# Design review: a minibinder for ribosomal protein uS10

The target is small ribosomal subunit protein uS10 from Alphaproteobacteria.

Target sequence: MSGSQKITMYLRSYDSASLARAVSSIVETASRSGAKVSGPIPFPKRVRKFTVLRSPFANKEARDQFEIDSYCRLVILEIPEQFSSTVIEALKLLDLGSNVDVQIKAG

Starting binder sequence: MSPAQRRKARRLRRMIRRTRRRIRRVRRRRARGELSEEEEREAEKEEKEDQMVLRFLEGILAAFLAANGASA

Predicted complex (target, then binder):
Amino acid sequence: MSGSQKITMYLRSYDSASLARAVSSIVETASRSGAKVSGPIPFPKRVRKFTVLRSPFANKEARDQFEIDSYCRLVILEIPEQFSSTVIEALKLLDLGSNVDVQIKAG
Amino acid sequence: MSPAQRRKARRLRRMIRRTRRRIRRVRRRRARGELSEEEEREAEKEEKEDQMVLRFLEGILAAFLAANGASA
Repeated sequence: MSGSQKITMYLRSYDSASLARAVSSIVETASRSGAKVSGPIPFPKRVRKFTVLRSPFANKEARDQFEIDSYCRLVILEIPEQFSSTVIEALKLLDLGSNVDVQIKAG
Repeated sequence: MSPAQRRKARRLRRMIRRTRRRIRRVRRRRARGELSEEEEREAEKEEKEDQMVLRFLEGILAAFLAANGASA
């Protein structure tokens, strides 16, 4: 008998403390509701590097590299299939802070 | 809270009211005792799932209000 849908949440933030709070809020809420929760699963941080030339005369040996790190966590919820759209809509309305990005995938 | 945040809270509350109404309907159906054994199993499952979803939505609303109401 099939009756549940996996909802995968990808949470990303440049601030690890804010990410941890957001993840804890979701996991606690889901656990207390009785839904099955998998995670949080830490993903490797996403590192973006960029290069700045020091001279307008294109002296490429005079370069600097800079790095910005982004943290990612994965949380999987099991929700009754007939209510998956309702739960997804509610999760999209949840504002976990302006510095936390949430992507939701059904399935 | 901003007007946009108030609209979001109202949507969450509507979802909660809708789910509560479903639970009441299922409970009335079960209470009549006119269901077959198979129908009773289905209704019991429906009620349990509705109750889980209701608790989830109430938790989401509480988290939403804490994040947005406290900052206002």

All structures and effects described here are model-based predictions, and none has been tested experimentally.

## 1. K45E and V53Y

The binder with K45E and V53Y, both in helix 2, is predicted to bind far more weakly than the parent sequence, here the starting design. In the parent, V53 rests against target F83, while K45 only grazes target M1 and S2. The variant has no reliable pose. Tyrosine may be too bulky beside F83, but its effect cannot be separated from the charge reversal. Neither substitution is kept.

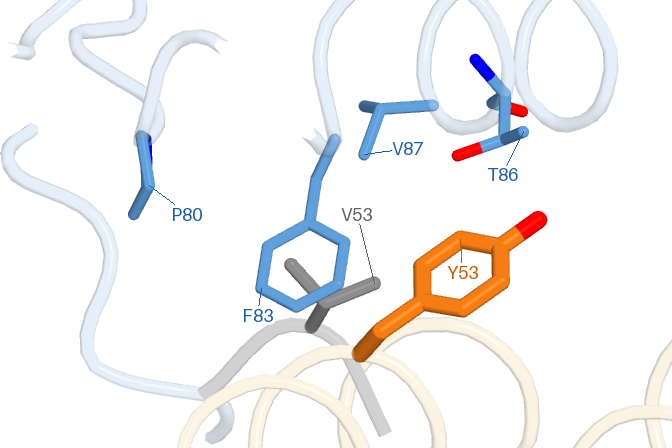
V53Y near target P80, F83, T86 and V87, with the old side chain gray, the new one orange and target residues blue. Only one of the repeated predictions is pictured each time, with dashes for its possible hydrogen bonds; the text follows the consensus of the predictions, so the two can differ.

## 2. R41E and M52L

Relative to the parent sequence, R41E and M52L in helix 2 weaken the predicted association, and both are dropped. Binder R41 has no lasting contact, whereas M52 lies across target S33, G34, A35 and P80. Branched leucine may follow this surface less well than flexible methionine, although the variant cannot be placed with confidence and R41E may contribute.

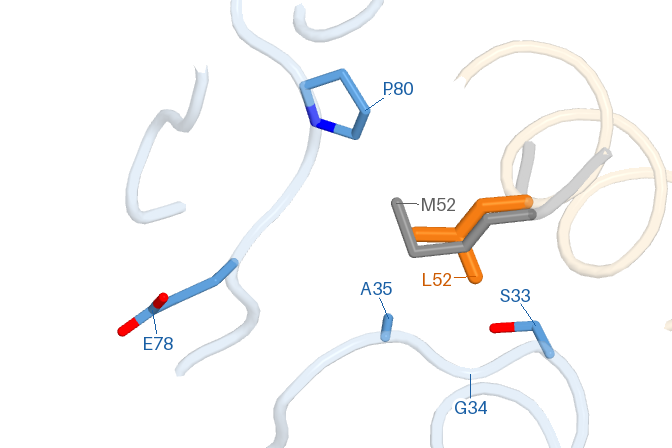
M52L, with the variant laid onto the earlier design's pose, near target S33, G34, A35 and P80.

## 3. R11W and F56I

Given R11W in helix 1 and F56I in helix 2, the binder is expected to hold the target about as tightly as the parent sequence. The pose, however, changes. R11 forms a salt bridge with target E89 and touches L93, while W11 hydrogen-bonds to the target's V102 backbone. F56 contacts target A30, S33, L77, V87 and L91, while I56 meets I88, L91 and I104. The tie therefore says little about either substitution in the original pose, and the parent stays.

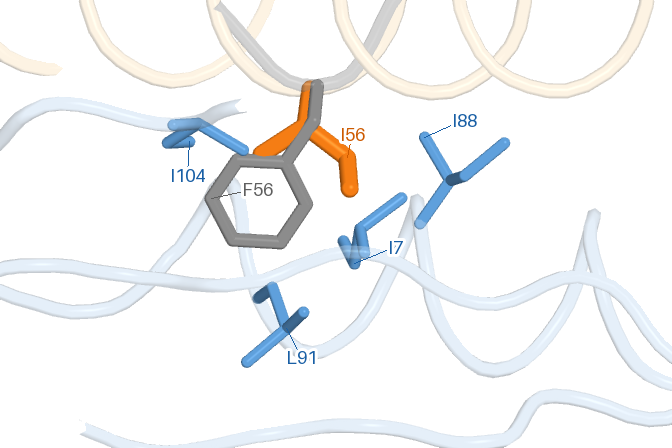
F56I, with the old binder laid onto the new pose, near target I7, I88, L91 and I104.

## 4. F56M and G59A

With F56M and G59A in helix 2, predicted binding falls, so neither is kept. In the parent, F56 occupies a largely hydrophobic pocket and G59 just brushes target T29. Losing the ring or adding a methyl group near T29 could disturb the fit, but there is no dependable pose to distinguish these explanations.

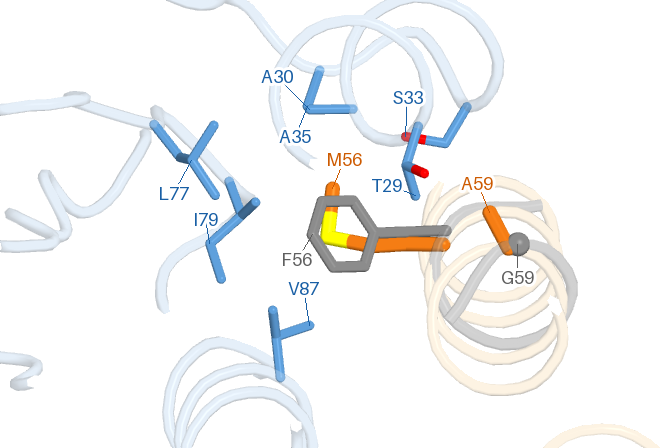
F56M and G59A near target T29, A30, S33, L77 and V87.

## 5. I60V and A63I

For I60V and A63I in helix 2, the predicted effect on binding is strongly favorable. V60 keeps the contacts of I60 with target A90 and L94 but gives up T29. Where A63 hardly reaches target S25 and L94, I63 packs against both and against I26.

Binder K8 also gains a salt bridge to target D95, N68 a hydrogen bond to the D95 backbone, and A67 a contact with target L96. Binder R22 and M52 lose their packing against target F83 and A35, respectively. Moving hydrophobic bulk along the helix plausibly seats its end better, though the credit belongs to the pair. This variant becomes the parent sequence.

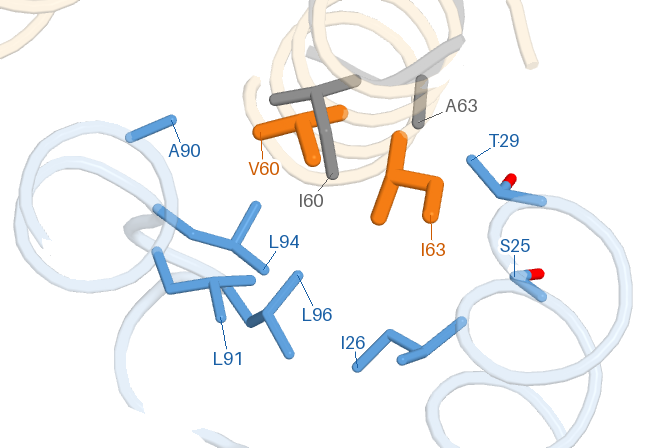
I60V and A63I near target S25, I26, T29, A90 and L94.

## 6. M52I

The binder with M52I is predicted to be weaker than the parent sequence. Methionine spans target S33, G34 and P80, but isoleucine reaches only A35. Binder R22 regains target F83, and K8 loses its salt bridge to target D95. A long, unbranched side chain seems to suit this surface, and M52 stays.

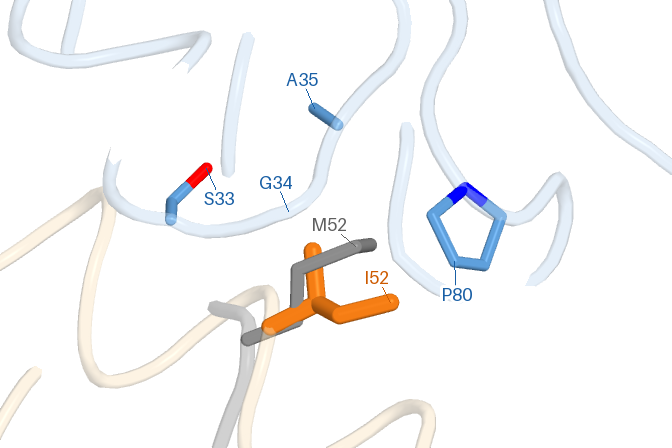
M52I near target S33, G34, A35 and P80.

## 7. F56L

Relative to the parent sequence, F56L leaves the modelled association about the same. Leucine retains target A30 and V87 but loses S33, L77 and L91. Elsewhere, binder R22 picks up target F83 and M52 picks up A35, while binder L57 leaves target T86. The pocket apparently does not require an aromatic ring. The parent is unchanged.

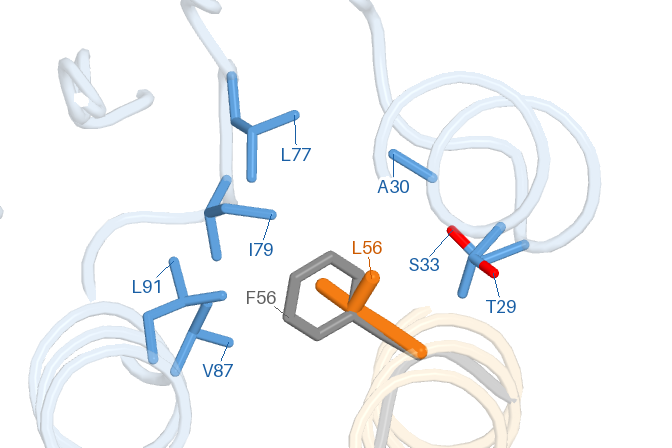
F56L near target A30, S33, L77, V87 and L91.

## 8. D50L

Given D50L in helix 2, the binder is expected to hold the target more tightly. Both side chains lie against target F83, but leucine offers the ring a nonpolar surface and probably avoids the cost of partly burying a carboxylate. Binder M52 also recovers its contact with target A35. D50L joins I60V and A63I in the parent sequence.

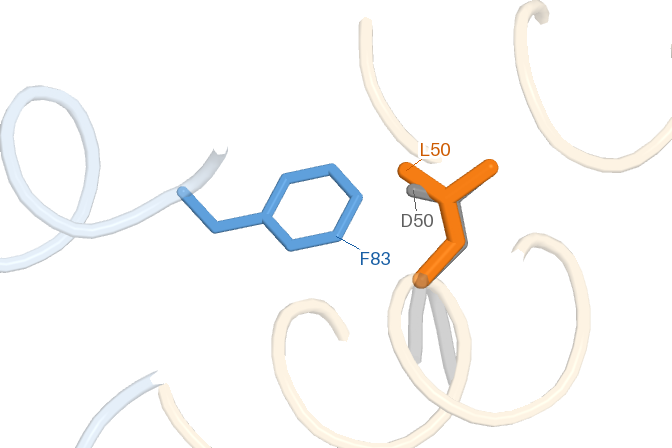
D50L beside target F83.

## 9. L50K and V53N

With L50K and V53N in place, computed binding falls sharply. Both parent residues contact target F83. K50 has no stable partner, while N53 puts a polar amide against target F83 and T86. Among other shifts, binder M15 leaves T86 and R55 loses its hydrogen bond to the target's S33 backbone. Removing the nonpolar cover from F83 is the likely cost, and the pair is rejected.

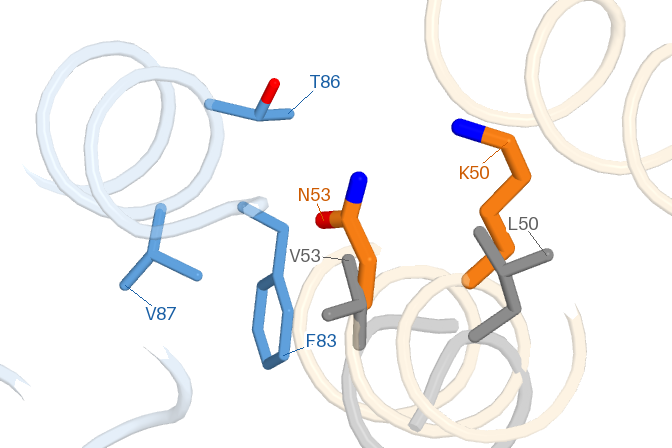
L50K and V53N near target F83, T86 and V87.

## 10. F56M

For F56M alone, the predicted effect is neutral, and the parent sequence stays. Methionine keeps target A30 and S33 but not L77, V87 or L91. Binder V53 now reaches V87, perhaps compensating, while K45 loses a hydrogen bond to target S2. This tolerance suggests that G59A or the combination hurt variant 4, although that variant has a different parent.

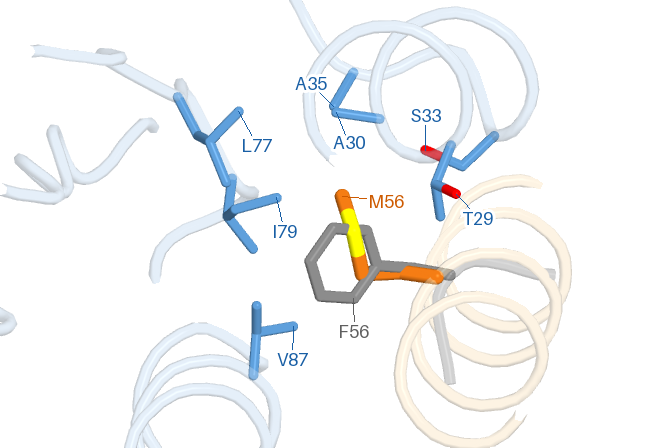
F56M near target A30, S33, L77 and V87.

## 11. M15K

The binder with M15K in helix 1 is predicted to be comparable to the parent sequence. M15 lies against target T86, E89 and A90. Lysine keeps the last two and forms a salt bridge with E89, while binder R11 loses its own. One ion pair appears simply to replace another, and the substitution is not adopted.

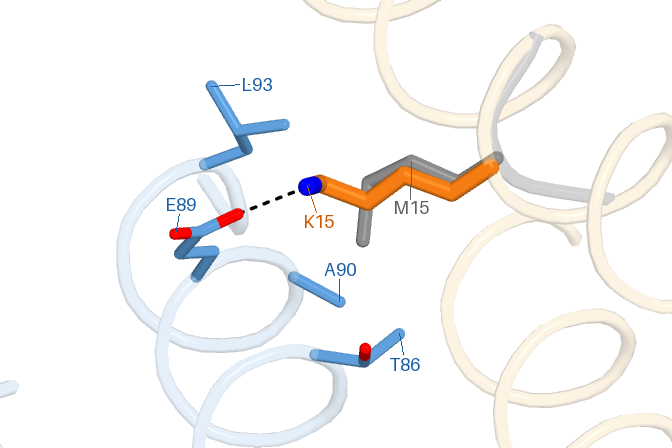
M15K near target T86, E89, A90 and L93.

## 12. R11G and L12A

Relative to the parent sequence, R11G and L12A in helix 1 weaken the predicted association. G11 loses the salt bridge to target E89 and scarcely reaches L93, while A12 trades target A90 and L93 for L94. Contacts on helix 2 shift too, with A67 leaving target L96 and N68 losing its bond to target D95. Reduced packing and glycine's low helix propensity may both contribute. Neither substitution is kept.

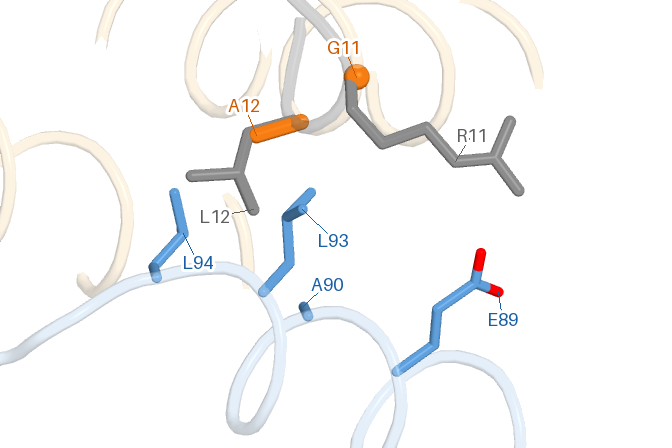
R11G and L12A near target E89, A90, L93 and L94.

## 13. Q5W and K8N

Given Q5W and K8N early in helix 1, the binder is expected to hold the target more loosely. N8 still touches target L93 but cannot form the salt bridge that K8 makes with target D95. Q5 only skims D95, and W5 finds no steady partner. The lost charge pair is a plausible cause, though it is not isolated here. Both substitutions are dropped.

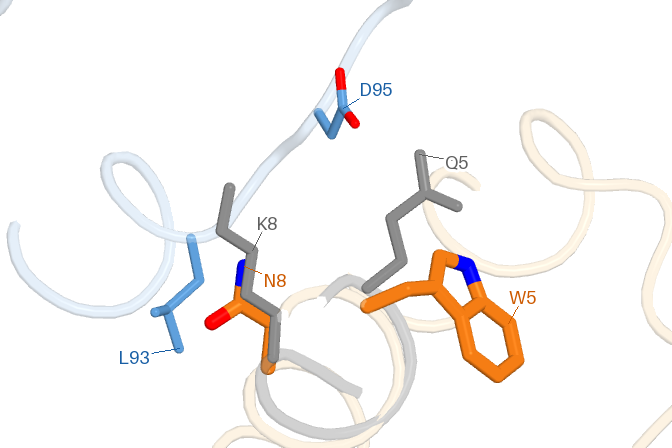
Q5W and K8N near target L93 and D95.

## 14. R22K and R55K

With R22K in helix 1 and R55K in helix 2, predicted binding stays level. Position 22 loses a marginal contact with target F83. K55 still leans on target S33 but lacks arginine's hydrogen bond to its backbone, and binder K45 loses its bond to target S2. These polar contacts seem to add little, and the parent sequence is retained.

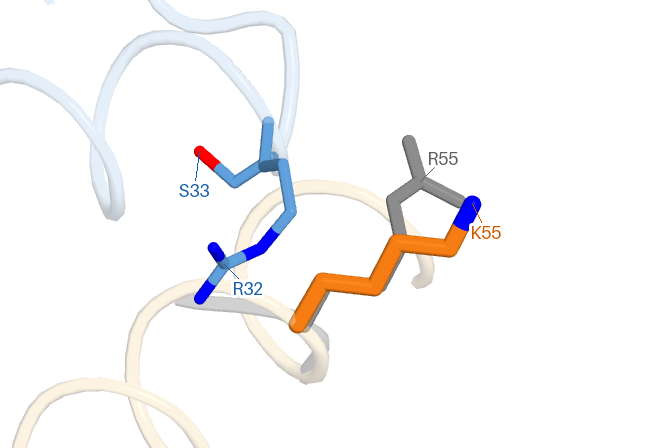
R55K near target R32 and S33.

## 15. V53M and F56Y

For V53M and F56Y, the predicted effect is strongly unfavorable. M53 keeps target F83 and adds T86. Y56 retains target S33 and V87 but exchanges A30, L77 and L91 for A35, I79 and F83, hydrogen-bonding to the A35 backbone. Binder L50 loses F83, and E49 loses target P80. The added bulk and hydroxyl may displace better packing despite creating new contacts. The pair is rejected, with neither singled out.

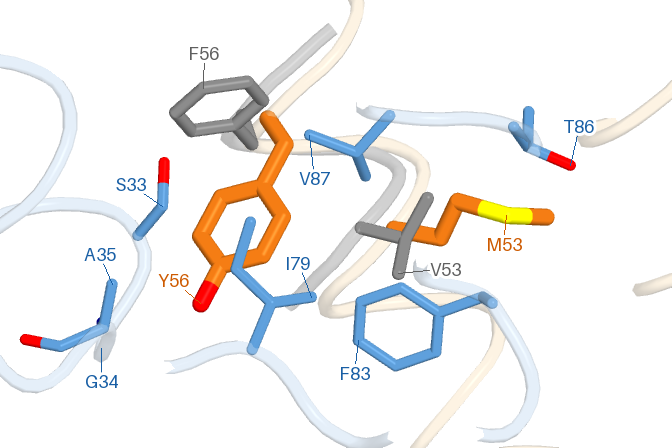
V53M and F56Y near target S33, A35, I79, F83, T86 and V87.

## 16. F56L and A67Y

The binder with F56L and A67Y is predicted to be stronger than the parent sequence. L56 keeps target A30, S33 and V87 while losing L77 and L91. Near the end of helix 2, Y67 contacts target L96 as alanine does, but has a broader surface to offer. Target D95 gains a hydrogen bond from binder Q5 and packing from N68, and loses its salt bridge with K8. Binder V53 also reaches target V87. Since F56L alone is neutral on an earlier parent, A67Y is the likelier source of the gain. Both are carried forward.

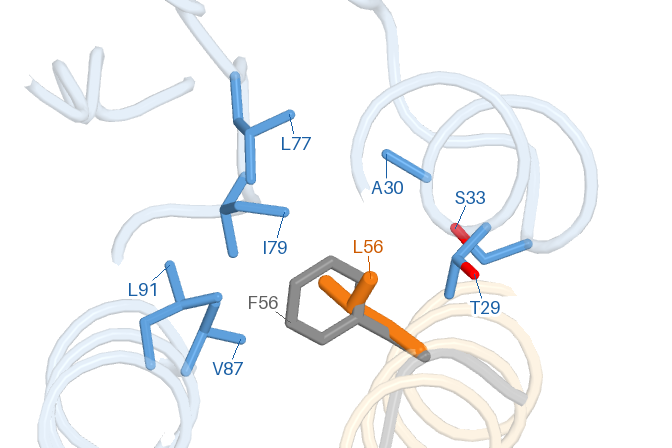
F56L near target A30, S33, L77, V87 and L91.

## The best design and what the predictions favor

Variant 16 is the best overall. It carries D50L, F56L, I60V, A63I and A67Y, has a confidently modelled interface, and is predicted to bind far better than the starting design.

Final binder sequence: MSPAQRRKARRLRRMIRRTRRRIRRVRRRRARGELSEEEEREAEKEEKELQMVLRLLEGVLAIFLAYNGASA

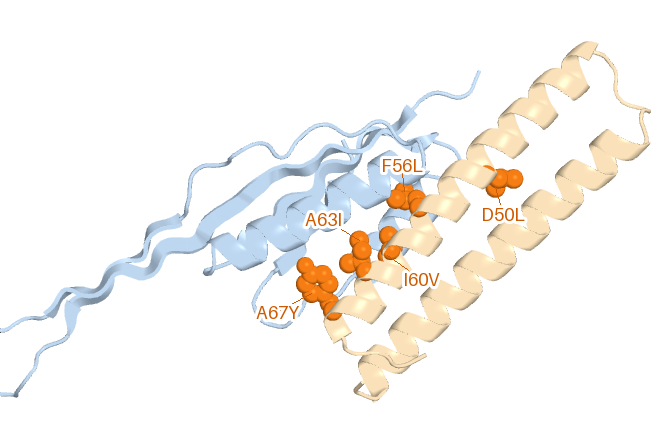
The whole final complex, with the target pale blue, the binder pale orange and side chains that differ from the start as orange spheres.

The predictions favor a hydrophobic face along binder helix 2, with each side chain sized to its site. Leucine at 50 and compact valine at 53 cover target F83, and flexible methionine at 52 spans target S33 to A35 and P80. Position 56 accepts phenylalanine, leucine or methionine. Binder V60 and I63 together give the largest predicted gain, around target S25, I26 and L94, and tyrosine at 67 probably extends that packing at target L96.

On helix 1, the predictions favor keeping K8, R11 and L12 against target L93, with a positive side chain at 11 or 15 to pair with target E89. Lysine serves about as well as arginine at binder positions 22 and 55.

The predictions argue against branching at binder position 52. On the evidence of paired substitutions only, they also disfavor polar residues at 50 and 53, larger residues at 53, tyrosine at 56, alanine at 59, and shortening the side chains at 8, 11 and 12.